# A minibinder against a Streptomyces peptidoglycan-binding protein

The target was a peptidoglycan-binding domain-containing protein from Streptomyces, and the sequence used may be just one domain of it. The site combined short helices with neighboring loops, offering aromatic and aliphatic side chains, exposed backbone groups and a few charges.

Target sequence: MRIRKNSTRLGIAAAVSAFAIAMSGGTAQASTTAPTIGDGYANNGNAVWCIQHSLNWARNIHQIPWEPTWPEIAEDGKWGPSTKAAVVAFQRNYDWMVTPDGYVGPETGSVLLPLGEGYYNGTAAKPGYCYQYIPTKA

The starting binder, 89 residues long: NEKLKEELKEIIFEIMEKADEELTRDEFRKFHFGILKIMKEVMKLPNFDFKKFLELMKEFLKNPSENPPKHYEELVEELKKILEEYKNQ

Backbone model:
Amino acid sequence: MRIRKNSTRLGIAAAVSAFAIAMSGGTAQASTTAPTIGDGYANNGNAVWCIQHSLNWARNIHQIPWEPTWPEIAEDGKWGPSTKAAVVAFQRNYDWMVTPDGYVGPETGSVLLPLGEGYYNGTAAKPGYCYQYIPTKA
Amino acid sequence: NEKLKEELKEIIFEIMEKADEELTRDEFRKFHFGILKIMKEVMKLPNFDFKKFLELMKEFLKNPSENPPKHYEELVEELKKILEEYKNQ
């Protein structure tokens, strides 16, 4: 059993035990219904952690086709200037497809989700914990 | 011209959504990188005609395959061929 809401203070790959029961909100089953994350949004801490971890994973572990342009950021589940700057820098690598505006909406999330850690992000066929939190296009 | 790029962006997102449903994580990542690398290169090219890319991607969506991983690999390879033909003009 995994507690996913308390993982934000430990950094990389720190998992907290949470109930893996469908009782954890129940309605955000797909990335296509996840809220946008960014300045002025609610910024659920689990969603922010998932974005932070995906950015760090893409930077550190995933062989991206160009040198990453942002430093590793804290995976603390708190939206702030460092996380925003990393999102903007990430978006600039895809500026033909997304606007580098610092918001993780459906377009940015569609690009970011597959570049994160597979255990956490997954796919539609085999969703991970973060699948429900990273917004994607319908 | 601007319309073609916007239409191409939208069809790539649609293909990515299908890939998320049809491929394993590793297969999706390989496809994703292939597409992003090609697109990043072609967007820098002067006078690149995106019509062939768009037509190929539309045909791809119309013709589902019993072997999705190979089907997605073939899409990437055909896009590479179009890019190489442009470079040889």

The binder met the site with its first two helices. Each candidate was made from the best design so far, the baseline, and compared with it. All structures and binding outcomes here were computed, with no measured affinity behind them.

## Around the target's W96 and W66

We began with K9W in the binder's first helix, where the lysine rested against the target's M97 and formed a salt bridge with its E107. The calculation strongly disfavored this candidate. No reliable pose emerged, so we could only infer that a bulky, uncharged ring was a poor substitute for a flexible chain reaching toward an acid.

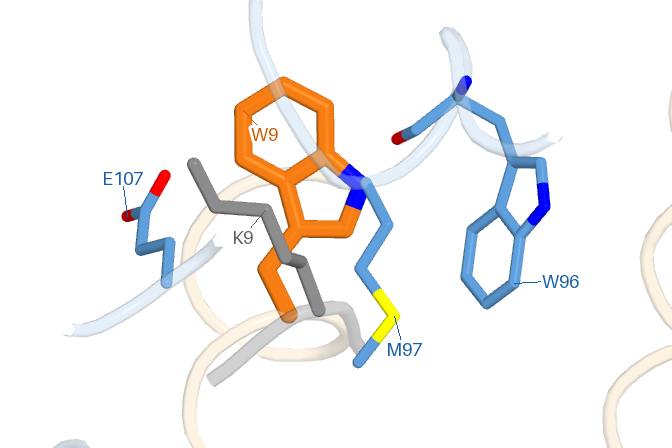
K9W, with the variant laid onto the earlier pose near W96, M97 and E107; the old side chain is gray, the new one orange and target residues blue. Dashes in these pictures mark polar contacts in a single prediction; the text counts only contacts that most of the models share.

K9Y put a different ring in place of the same lysine, the partner of M97 and E107. Predicted affinity decreased. The tyrosine lay against the target's W96 and M97 and hydrogen-bonded to the W96 backbone, but the salt bridge was gone. Farther off, binder H32 gained contact with target Y94, while binder D20 lost its hydrogen bonds to A124 and Y131. The new packing apparently did not repay those losses.

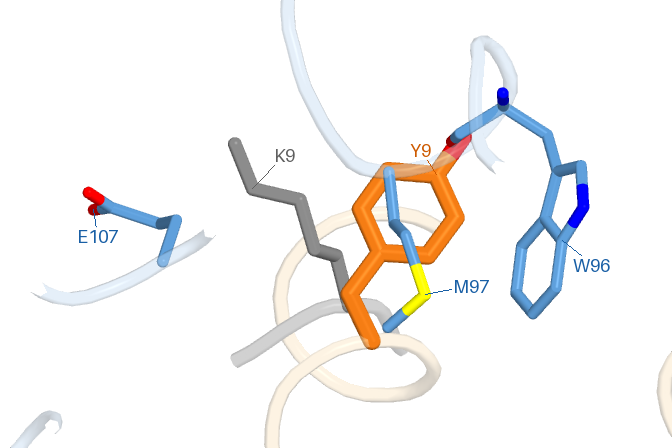
K9Y beside the target's W96, M97 and E107.

In the second helix, K40M replaced a lysine that leaned on the target's W66. This candidate was a far poorer predicted binder, and its position on the target could not be established. Methionine kept a long, flexible chain, which suggested that the charged, hydrogen-bonding tip of lysine mattered.

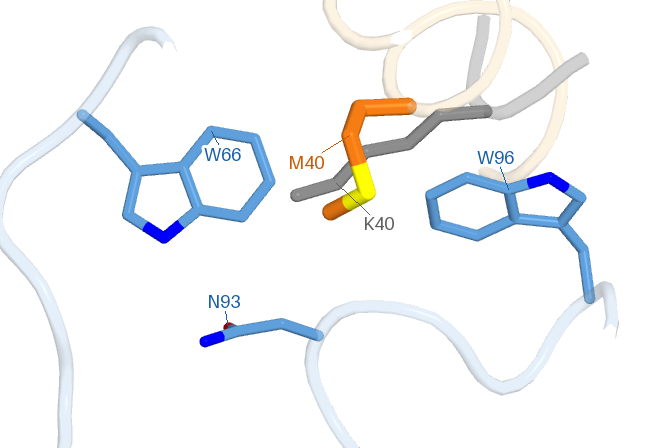
K40M with the target's W66, N93 and W96.

I12V shortened a first-helix isoleucine that touched the target's W96. Predicted affinity was essentially unchanged, and we kept the baseline. Valine still reached W96, so the extra carbon seemed dispensable.

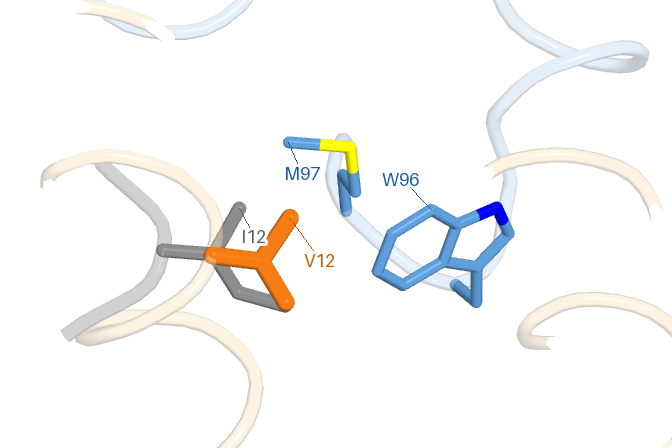
I12V next to the target's W96 and M97.

## Away from the contact surface

E27D shortened a second-helix glutamate that had no lasting contact with the target. The candidate was predicted to bind more tightly and became the baseline. Aspartate made no lasting contact either, so the interface offered no explanation.

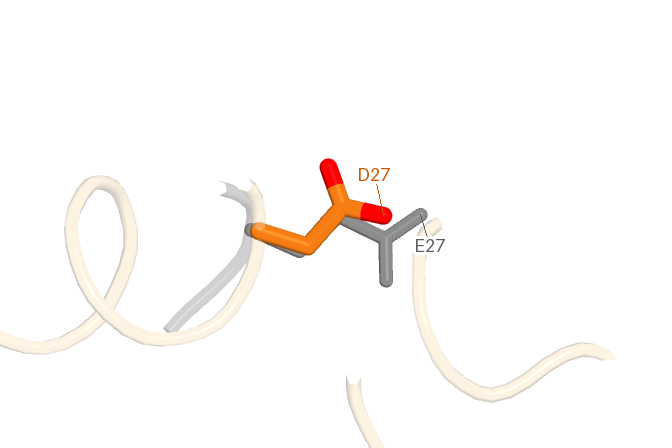
E27D, with no target residue close enough to draw.

F50Y added a hydroxyl to a third-helix phenylalanine, also without a steady partner on the target. The calculation showed no real preference, and the baseline stood. The tyrosine likewise stayed clear of the interface.

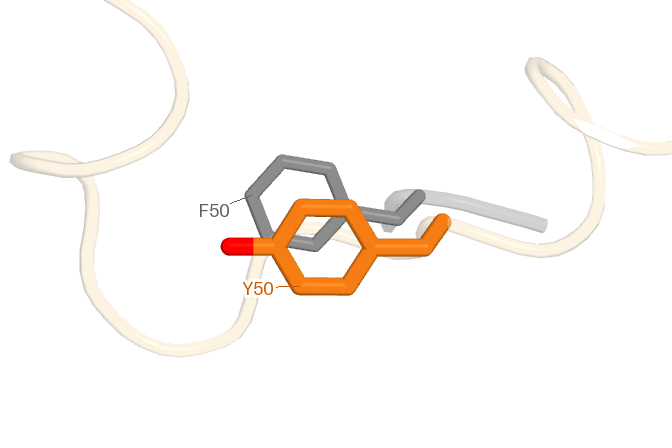
F50Y, with no target residue near enough to show.

## The surface around the target's M97

F13Q replaced a first-helix ring that lay against the target's M97, E107, S110 and K137. Predicted affinity fell sharply. Glutamine touched only K137, and the neighboring salt bridges, binder K9 to E107 and binder E10 to K137, both disappeared. A smaller, polar side chain probably could not cover this broad patch.

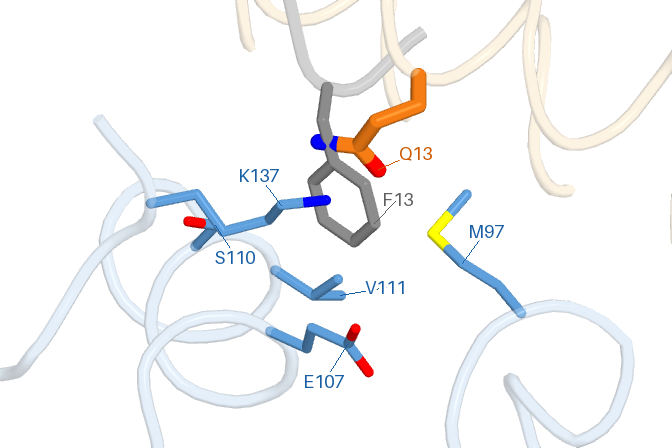
F13Q among the target's M97, E107, S110, V111 and K137.

M39R exchanged a second-helix methionine that sat on the target's W96. The candidate was heavily disfavored by the calculation, which found no dependable pose. Arginine can stack on tryptophan, but here it may have forced a charge into a contact better served by a nonpolar chain.

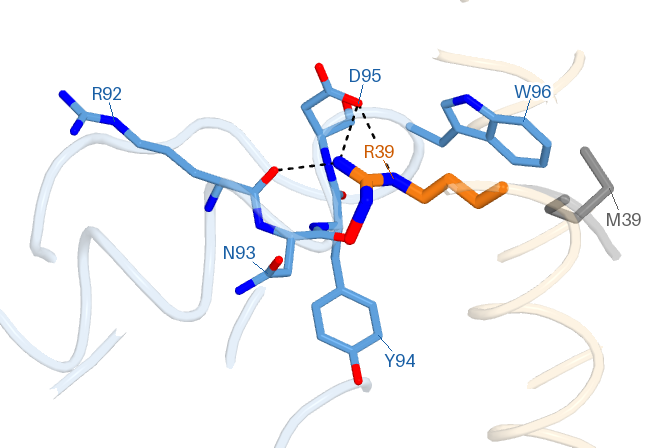
M39R beside the target's stretch from R92 to W96.

With F13Y we returned to the phenylalanine spanning the target's M97, E107, S110 and K137. Predicted affinity stayed about level, so phenylalanine remained. Tyrosine preserved that packing and added a hydrogen bond to the M97 backbone, while binder K9 lost its salt bridge. Keeping the ring seemed to be what counted, with the polar gain and loss perhaps canceling.

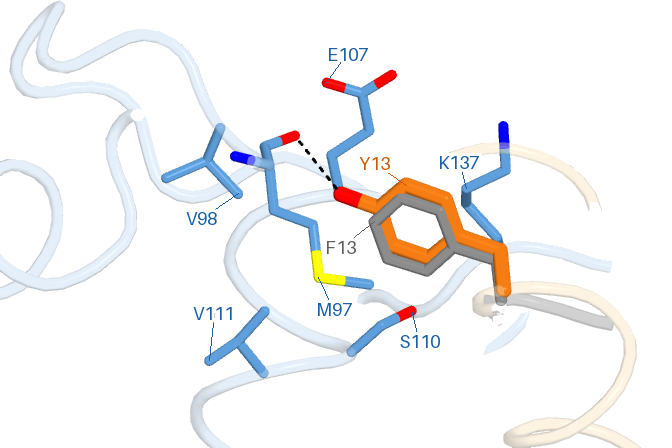
F13Y with the target's M97, V98, E107, S110, V111 and K137.

## The target's A124 loop and the neighboring patch

E21R reversed the charge of a first-helix residue that only grazed the target's A124. Predicted affinity increased, and this candidate, which also carried E27D, became the baseline. Arginine merely brushed A124 too, and binder R29 lost a hydrogen bond to target Q63. These contacts did not account for the gain.

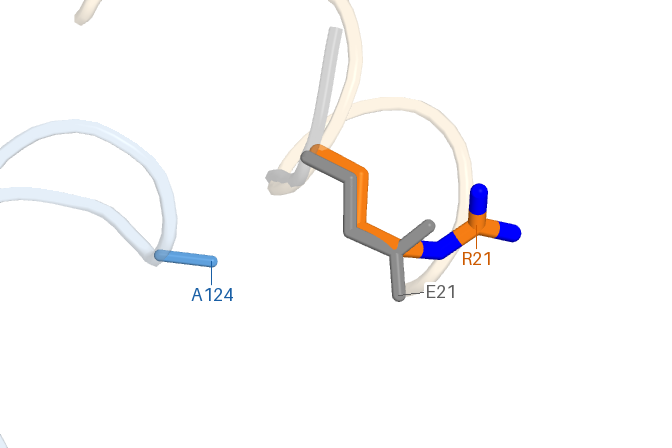
E21R near the target's A124.

Next door, D20I replaced an aspartate that nestled against the target's T123, A124 and Y131, hydrogen-bonding to the A124 backbone and to Y131. The candidate was predicted to bind much more weakly. Isoleucine touched only P114, while binder R25 lost contact with T123, and binder H32 with V111 and P114. The likely trouble was that nothing at this position now held the loop.

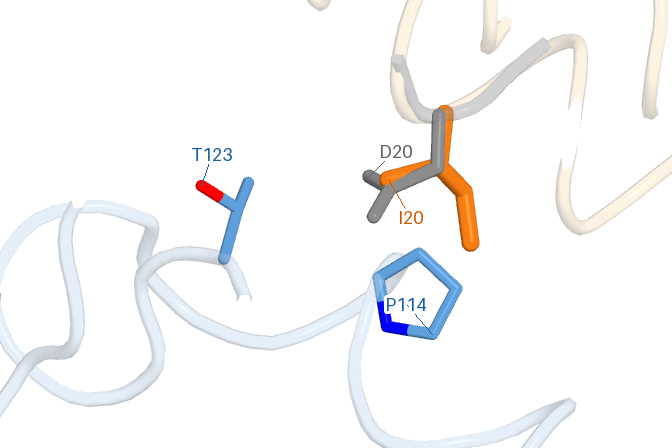
D20I with the target's P114 and T123, the old binder laid onto the new pose.

R21A trimmed the recently added arginine, which lay just within reach of the target's A124. Predicted affinity was lower. Alanine made only glancing contact with A124 and A125. Since arginine had outperformed both glutamate and alanine, its positive charge may have helped at a distance, though no direct contact showed this.

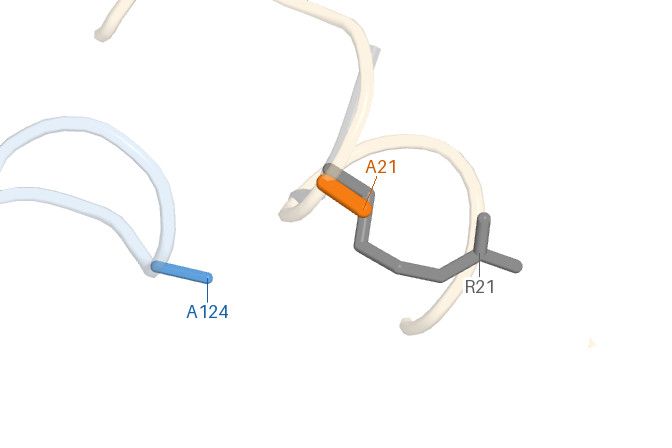
R21A near the target's A124.

F13M offered a flexible, nonpolar chain in place of the ring on the target's M97, E107, S110 and K137. The result was a much poorer predicted binder. The pose shifted, methionine touched M97 and V111, and the salt bridges from binder K9 and E10 were lost. Together with glutamine and tyrosine, this suggested that the patch needed a flat aromatic ring, and that hydrophobicity alone was insufficient.

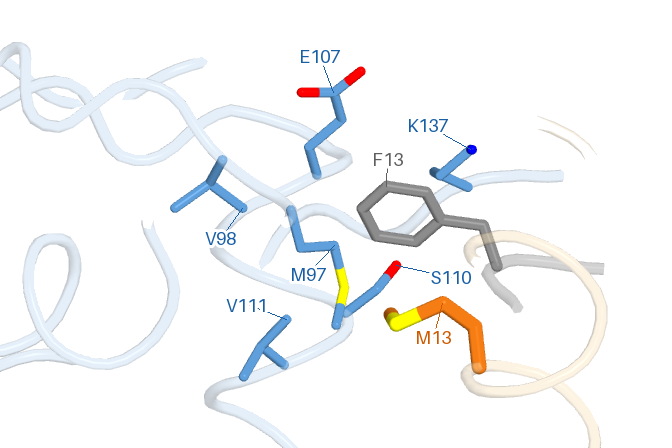
F13M among the target's M97, V98, E107, S110, V111 and K137.

L23A shortened a leucine in the loop between the binder's first two helices, where it skimmed the target's T123. Predicted affinity hardly moved, and the replacement was not kept. Alanine had no steady target contact, implying that the leucine's light touch had contributed little.

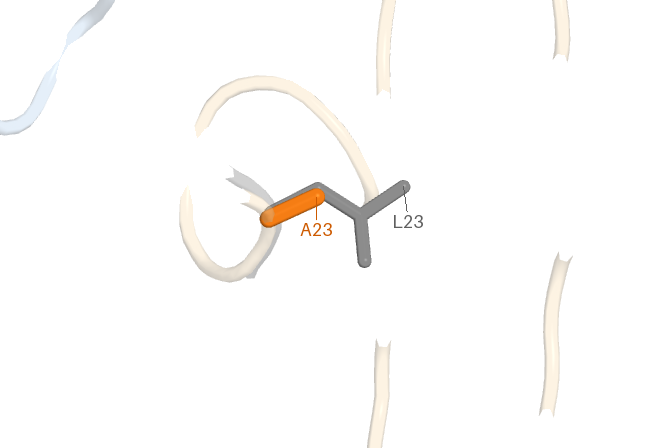
L23A, with no target residue close enough to draw.

D20W put a large ring in place of the aspartate that engaged the target's T123, A124 and Y131. The candidate was about as good a predicted binder as the baseline, which we retained. The aspartate's hydrogen bonds were gone, but tryptophan spread across P114, G122, T123 and A124, while binder R25 and H32 lost their packing on P114. Unlike isoleucine, it stayed on the loop, so broad packing could apparently substitute for hydrogen bonding.

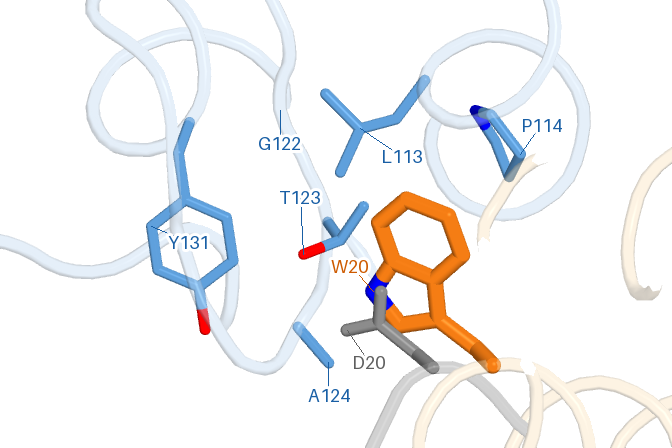
D20W with the target's L113, P114, G122, T123, A124 and Y131.

## The hydrophobic patch at the target's I64 and L115

F33L replaced a second-helix phenylalanine that, in this baseline, rested on the target's I64 and L115. The calculation favored the candidate, and it became the baseline. Leucine kept both contacts and also reached I61. Its smaller, branched shape probably fitted among these aliphatic side chains better than a rigid ring.

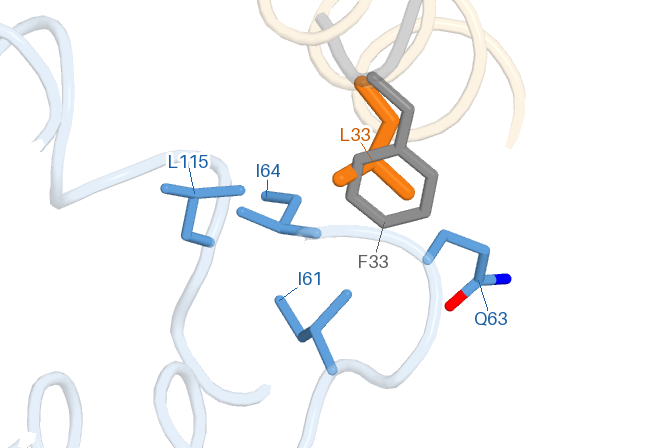
F33L among the target's I61, Q63, I64 and L115.

## The whole interface

The best design carried E21R/E27D/F33L. It was predicted to bind far more tightly than the starting design, and its interface was modeled with confidence.

Final sequence: NEKLKEELKEIIFEIMEKADRELTRDDFRKFHLGILKIMKEVMKLPNFDFKKFLELMKEFLKNPSENPPKHYEELVEELKKILEEYKNQ

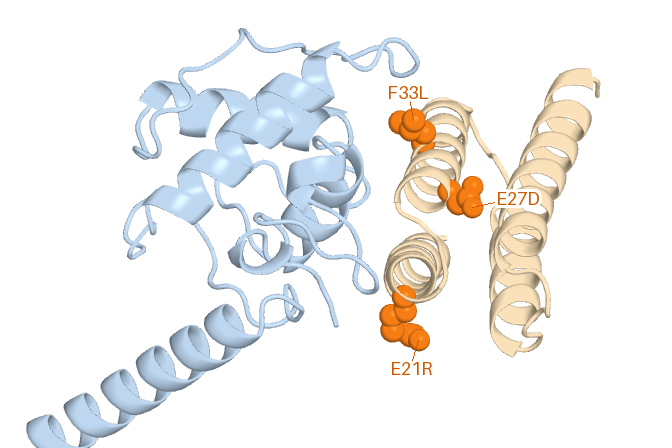
The final complex, with the target pale blue, the binder pale orange and the side chains that differ from the start as orange spheres.

What did this target want from a binder? Along the first helix, the predictions favored an aromatic ring at position 13, phenylalanine or tyrosine, covering the target's M97, E107, S110 and K137. Beside it they favored lysine at 9, facing E107, while isoleucine or valine served at 12. Position 20 needed to engage the target's A124 loop, through either aspartate's hydrogen bonds or tryptophan's broad surface.

Along the second helix, the predictions favored leucine at 33 for the target's aliphatic patch and methionine at 39 against W96. They also favored lysine at 40, which in the final model hydrogen-bonded to target N93. Binder R25 and H32 bonded to the target's backbone around P114 and V111, respectively, but were never replaced, so their importance remained untested. At the margins, arginine at 21 and aspartate at 27 were preferred for reasons the contacts did not reveal.

The predictions argued against aromatic rings at 9, glutamine or methionine at 13, isoleucine at 20, alanine at 21, arginine at 39 and methionine at 40. Overall, they favored nonpolar side chains shaped to their particular patch, with the flanking lysines left in place.